# Mutating a nanobody against ThiS

The target was the bacterial thiamine biosynthesis protein ThiS: MLNISVNNQEFSVAEDCNLVQLILAAGFADQRIALAVNGEFVPKAQYSTTQLSQRDRVDIVKPIGGG

The starting binder was this nanobody, numbered sequentially along its chain: QVQLVESGGGSVQAGGSLRLSCAASGNTYSIYSMGWFRQAPGKEREGVAALFGGGVLTYYADSVKGRFTVSLDNAKNTVYLQMNSLKPEDTALYYCAASDKGRIDRGFTPSAVDYWGQGTQVTVSA

Every structure and binding outcome here came from a model's predictions, and none was measured in an experiment.

## Thr58Ile

We begin in the binder's CDR2, where Thr58Ile ranked higher than the starting design. Threonine and isoleucine both made a backbone-to-backbone hydrogen bond with target Ser12, so the contacts did not explain the gain. Both branch at the beta carbon, which suits an extended backbone and may have helped preserve that bond. Ile58 was carried into the running best.

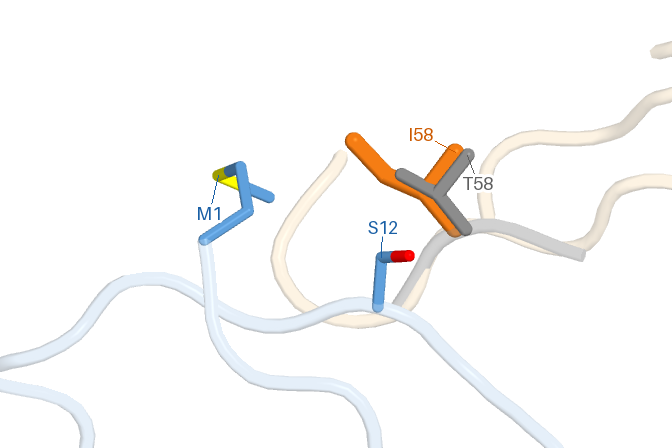
Thr58Ile near target Met1 and Ser12, with the old side chain in gray, the new one in orange and target residues in blue. Throughout, dashed lines are the polar contacts of just the one model drawn; some don't hold up in repeat predictions, and the text doesn't count them.

## Ile104Asn

With Ile104Asn, in CDR3, predicted affinity decreased. Isoleucine had rested against target Val6, Phe11 and Ala26, while its backbone hydrogen-bonded to Gln9 and to the backbone of Ala26. Asparagine gave all that up, instead touching Gly27 and Phe28 and bonding to the Gly27 backbone. A polar amide was probably a poor match for the hydrophobic patch that isoleucine had covered. Ile104 stayed.

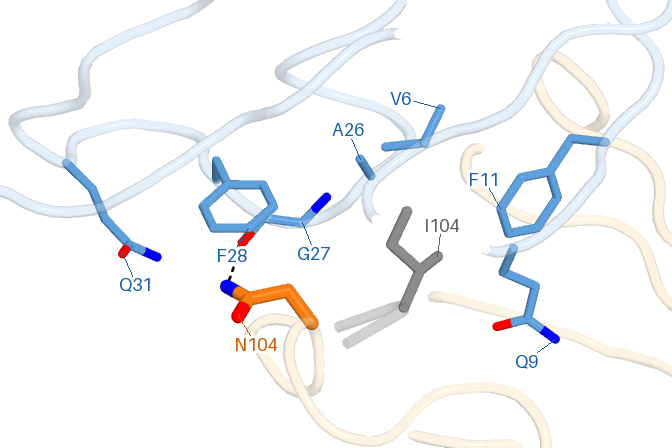
Ile104Asn among target Val6, Gln9, Phe11, Ala26, Gly27 and Phe28.

## Phe108Tyr

Further along CDR3, Phe108Tyr ranked about level with the running best. Phenylalanine had only grazed target Gln9, and tyrosine made no lasting contact, so the added hydroxyl apparently found no partner on the target. Binder Arg103 also moved away from the like charge of target Lys62, without evident benefit. The mutation was not kept.

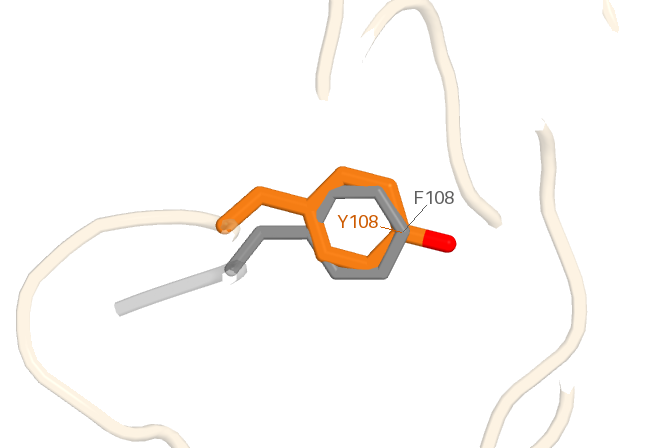
Phe108Tyr, with no target residue close enough to be drawn.

## Gly54Asp

Gly54Asp, in CDR2, left predicted affinity essentially unchanged. Neither residue engaged the target consistently. The loop seemed to tolerate a side chain and a negative charge here, but gained nothing from them, and glycine remained.

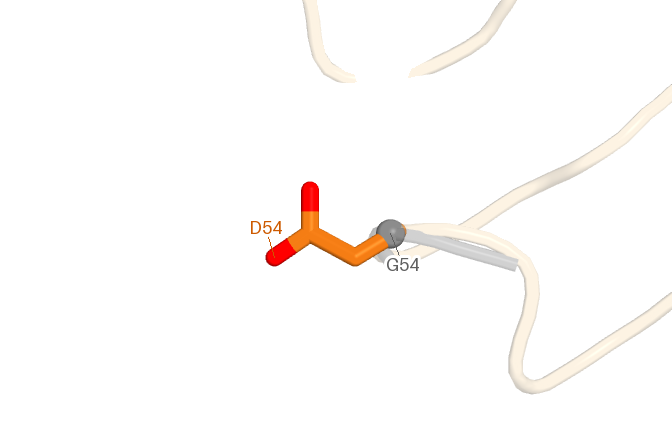
Gly54Asp, with no target residue within drawing range.

## Arg106Tyr

The design with Arg106Tyr, in CDR3, was superior by the score. Neither arginine nor tyrosine held a contact with the target, so the interface offered no direct explanation. Trading a flexible, charged side chain for an aromatic ring might have steadied the loop, but that is conjecture. Tyr106 joined Ile58 in the running best.

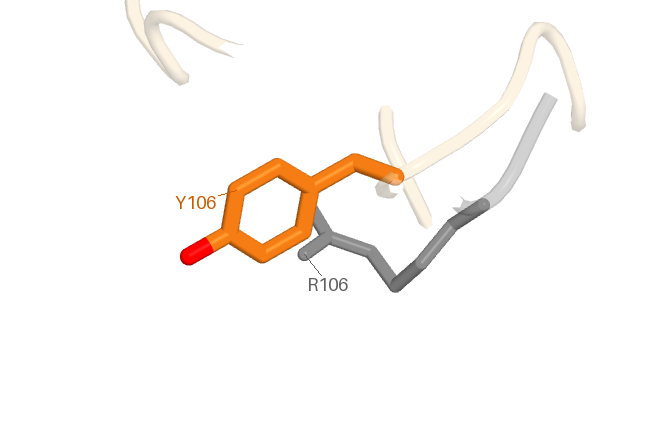
Arg106Tyr, with no target residue near enough to appear.

## Gly102Leu

Gly102Leu, also in CDR3, ranked lower than the running best. Glycine had brushed target Ala26 and Gly27, and leucine did no more than that despite its size. The contacts therefore left the loss unexplained, although a bulky group with no surface to bury against may have been awkward for the loop. We stayed with glycine.

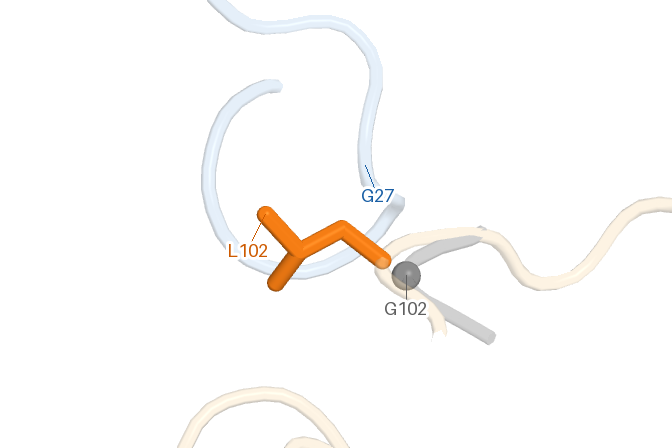
Gly102Leu beside target Gly27.

## Ile104Met

Back at binder position 104, Ile104Met was inferior by the score. Methionine retained the contacts with target Val6, Phe11 and Ala26, and the backbone bond with Ala26, but the hydrogen bond from its backbone to Gln9 was gone. Being hydrophobic was evidently not enough. A flexible, unbranched chain may have positioned the loop less precisely, and isoleucine was retained.

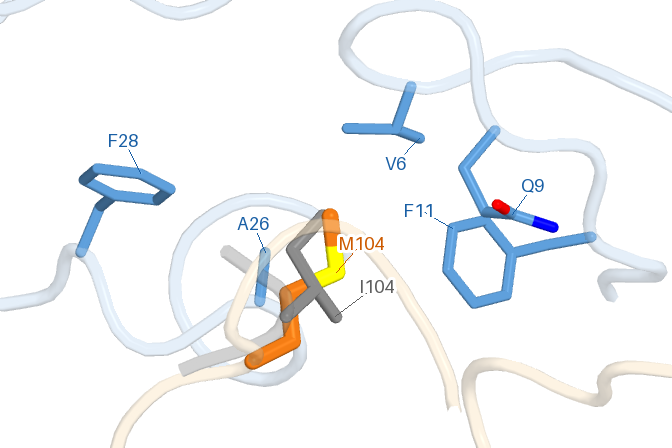
Ile104Met with target Val6, Gln9, Phe11, Ala26 and Phe28.

## Asp105Ser

Next door in CDR3, Asp105Ser made no appreciable difference to the ranking. Aspartate had lightly touched target Asn7, Gln9 and Phe28, whereas serine skimmed only Gln9. Binder Tyr59 also lost its contact with target Phe11. Neither that contact nor the negative charge appeared essential in this design, but with nothing gained, Asp105 stayed.

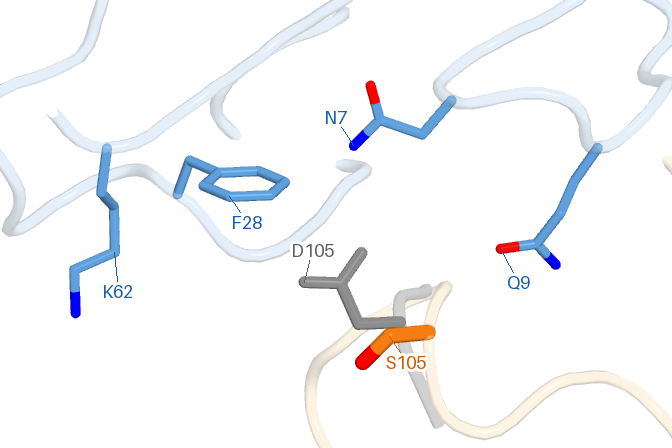
Asp105Ser near target Asn7, Gln9, Phe28 and Lys62.

## Arg103Ser

Predicted affinity increased with Arg103Ser, in CDR3. In the running best, arginine had lain against target Gly27 and Phe28 and hydrogen-bonded to Gln31, but it had also put a positive charge near Lys62. Serine kept only the Gly27 contact, and binder Ile104 now reached Phe28.

So a residue with fewer contacts of its own gave a higher-ranking design. Relief of charge repulsion, more room for its neighbor, or both could account for that. Ser103 was carried forward alongside Ile58 and Tyr106.

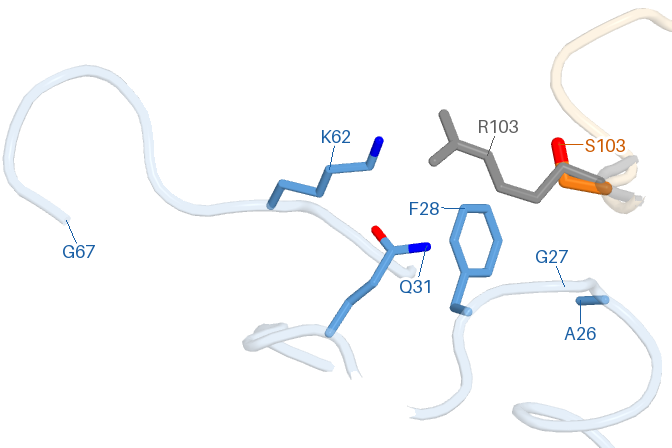
Arg103Ser with target Ala26, Gly27, Phe28, Gln31 and Lys62.

## Ile104Leu

Ile104Leu, a swap between isomers, ranked lower. Leucine still met target Val6, Phe11 and Ala26 and kept the backbone bond with Ala26, but it lost both the Phe28 contact and the hydrogen bond to Gln9. Leucine branches one carbon further from the backbone than isoleucine does. Together with the methionine result, this suggested that the site was sensitive to shape as well as hydrophobicity. Isoleucine kept its place.

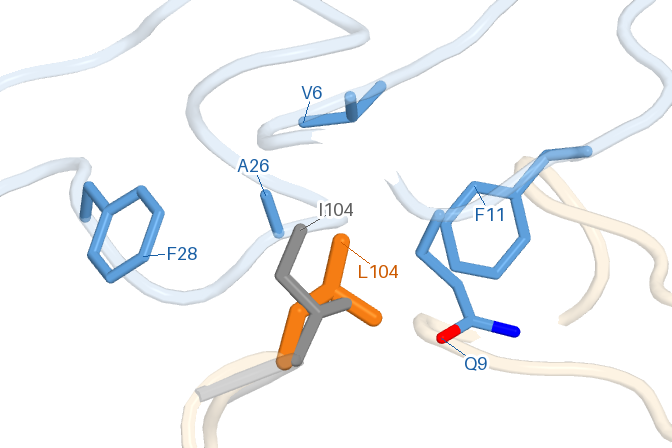
Ile104Leu among target Val6, Gln9, Phe11, Ala26 and Phe28.

## Ser103Asn

Ser103Asn was neither superior nor inferior by the score. Asparagine added target Phe28 to the Gly27 contact that serine had made. New hydrogen bonds also appeared elsewhere, from binder Tyr32 to the backbone of target Ala26 and from binder Asp105 to target Asn7. Such bonds often just replace bonds to water, which may be why they brought no clear gain. Serine remained in the running best.

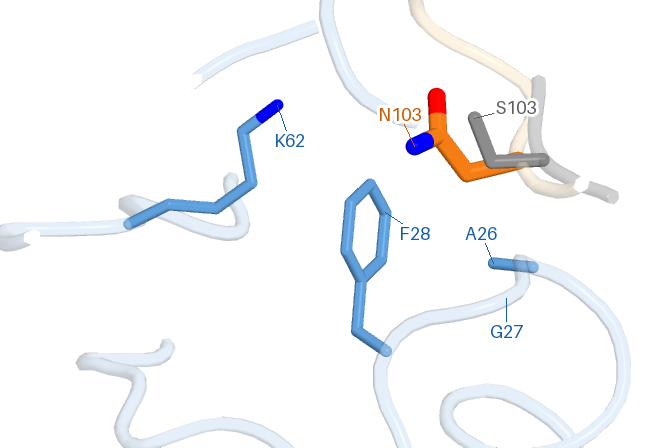
Ser103Asn beside target Ala26, Gly27, Phe28 and Lys62.

## Tyr32Asp

Moving to CDR1, Tyr32Asp decreased predicted affinity. Tyrosine had leaned on Ala25, in the target's helix, and hydrogen-bonded to its backbone. Aspartate made no stable contact, and binder Ser103 lost touch with target Gly27 too. The short carboxylate probably lacked both the reach and the broad ring surface that tyrosine had supplied. The mutation was discarded.

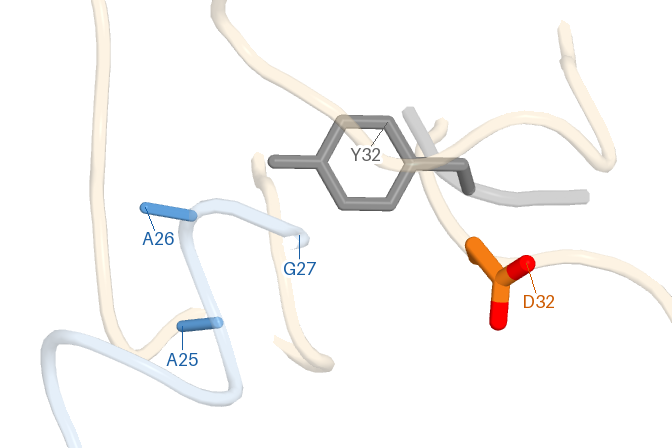
Tyr32Asp near target Ala25, Ala26 and Gly27.

## Phe52Met

In CDR2, Phe52Met ranked about the same as the running best. Methionine took over phenylalanine's contact with target Phe11, although binder Leu57 no longer reached target Leu22. A flexible hydrophobic chain seemed able to stand in for an aromatic ring at this position. It offered no advantage, so Phe52 stayed.

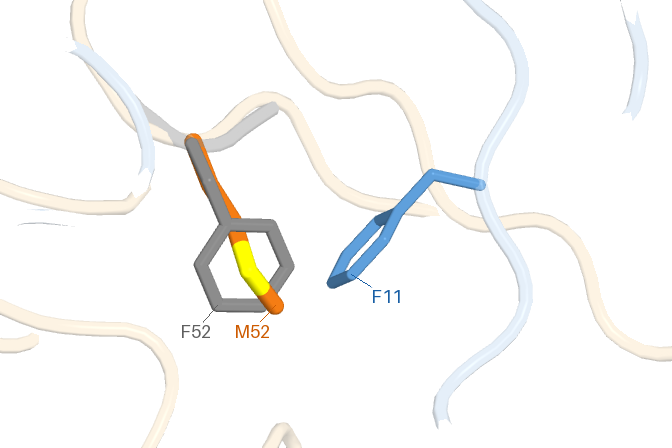
Phe52Met against target Phe11.

## Gly107Met

The Gly107Met design, mutated in CDR3, proved inferior by the score. Glycine had made only glancing contact with target Gln9. Methionine settled against that residue, but binder Tyr32 stopped resting on target Ala25. A greasy side chain likely gained little from a polar glutamine, and the loop may have needed glycine's small size or backbone freedom. Gly107 was retained.

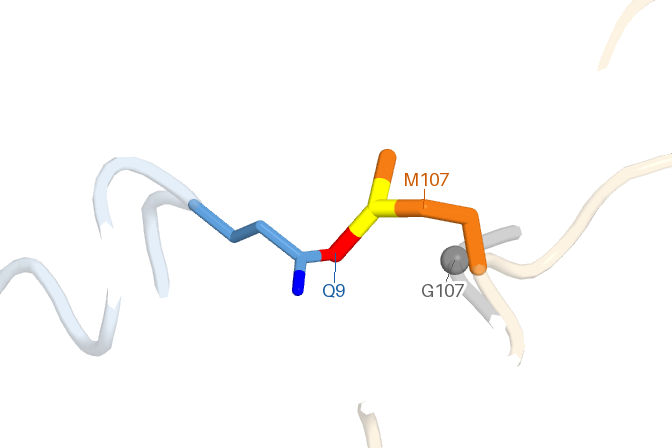
Gly107Met beside target Gln9.

## Gly102Pro

With Gly102Pro, predicted affinity held roughly steady. Where glycine had skimmed target Ala26 and Gly27, proline skimmed only Gly27, and binder Tyr32 ceased to lean on target Ala25. Since rigid proline was tolerated, leucine's earlier setback here was more plausibly due to bulk than to lost flexibility. The running best kept glycine.

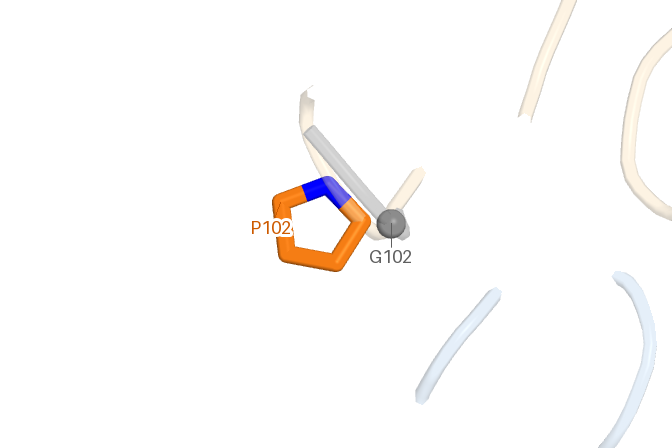
Gly102Pro, with no target residue close enough to be shown.

## Leu57Val

Leu57Val, in CDR2, ranked far lower than the running best. Leucine had bridged target Phe11, on a strand, and Leu22, Ala25 and Ala26, in the helix. Valine, shorter by a carbon, reached only Phe11 and Ala25. Binder Ile104 also lost its backbone bond to target Gln9, and a new bond from binder Tyr32 to the target's Ala26 backbone did not compensate. Leucine's length was probably needed to fill the space between strand and helix, and it stayed.

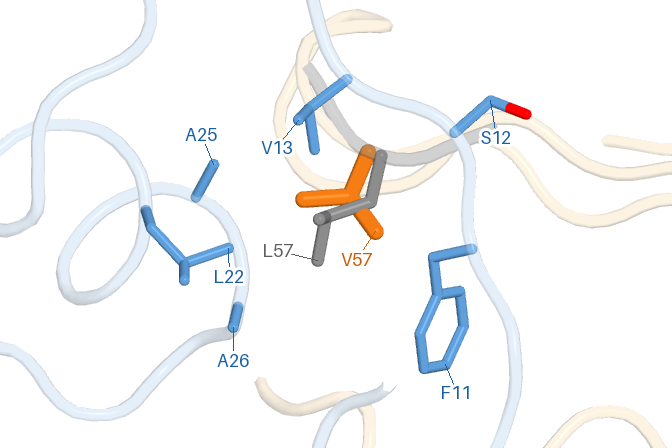
Leu57Val with target Phe11, Ser12, Val13, Leu22, Ala25 and Ala26.

## Ser103Asp

Ser103Asp left the ranking about where it was. Aspartate kept serine's contact with target Gly27, added Phe28 and formed a salt bridge with Lys62. As with asparagine, binder Tyr32 bonded to the target's Ala26 backbone, and binder Asp105 to target Asn7. The cost of stripping water from the charges may have offset their attraction. Serine, asparagine and aspartate thus fared alike, suggesting that being rid of arginine mattered more than pairing with the lysine. Ser103 was kept.

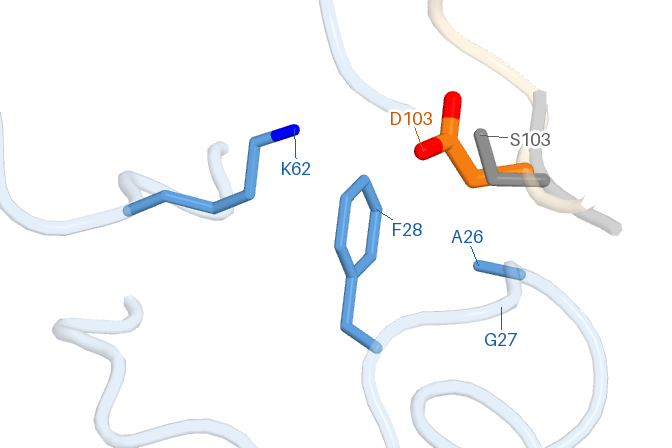
Ser103Asp with target Ala26, Gly27, Phe28 and Lys62.

## Ile104Tyr

Predicted affinity decreased sharply with Ile104Tyr. Tyrosine lay against target Phe28 and Lys62, abandoning isoleucine's contacts with Val6, Phe11 and Ala26 and both of its backbone hydrogen bonds. Binder Ser103 lost target Gly27, and binder Asp105 lost a contact it had been making with target Phe28. The ring was probably too large for the site and displaced this stretch of CDR3. The mutation was rejected.

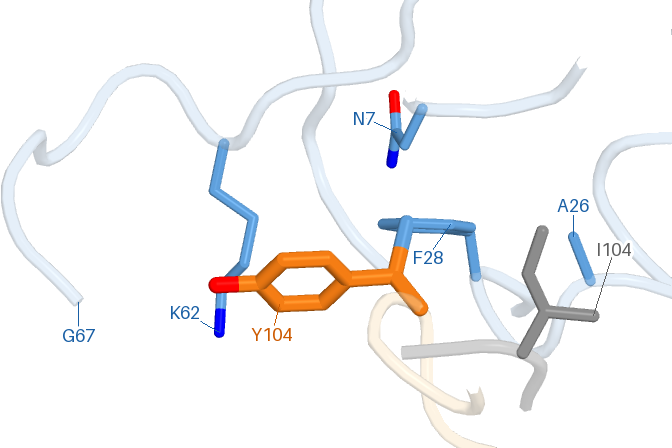
Ile104Tyr, with the old binder laid onto the new pose, near target Asn7, Ala26, Phe28 and Lys62.

## What the predictions favored for ThiS

The best design overall combined Thr58Ile, Arg103Ser and Arg106Tyr. It ranked far higher than the start, and its interface was predicted with confidence.

Its sequence was: QVQLVESGGGSVQAGGSLRLSCAASGNTYSIYSMGWFRQAPGKEREGVAALFGGGVLIYYADSVKGRFTVSLDNAKNTVYLQMNSLKPEDTALYYCAASDKGSIDYGFTPSAVDYWGQGTQVTVSA

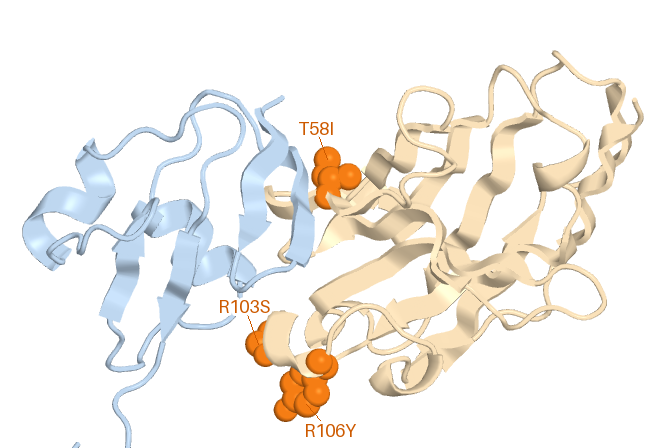
The whole final complex, with the target in pale blue, the binder in pale orange and the side chains that differ from the start as orange spheres.

So what did this target want? The predictions favored closely fitted hydrophobic side chains at binder positions 57 and 104. Leu57 spanned target Phe11 and the helix, while Ile104 covered target Val6, Phe11, Ala26 and Phe28 and hydrogen-bonded through its backbone to Gln9 and Ala26. Every replacement tried at either position ranked lower, even the conservative ones.

Around that core, the predictions favored binder Tyr32 against target Ala25, and accepted phenylalanine or methionine at binder position 52 against target Phe11. Position 103 did best with a small polar or acidic side chain. Ile58, whose backbone paired with target Ser12, and Tyr106, which made no lasting target contact, were preferred for reasons the contacts did not reveal. Binder Val56 and Tyr59 also touched the target, and framework Lys65 formed a salt bridge with target Glu10, close to the like-charged binder Asp62, but none of these was mutated.

The things to avoid, by these predictions, were arginine at binder position 103 near target Lys62, aspartate in place of Tyr32, and long hydrophobic side chains in place of Gly102 or Gly107. The largest predicted losses came from shortening Leu57 to valine and enlarging Ile104 to tyrosine, so preserving the fit at those positions came first.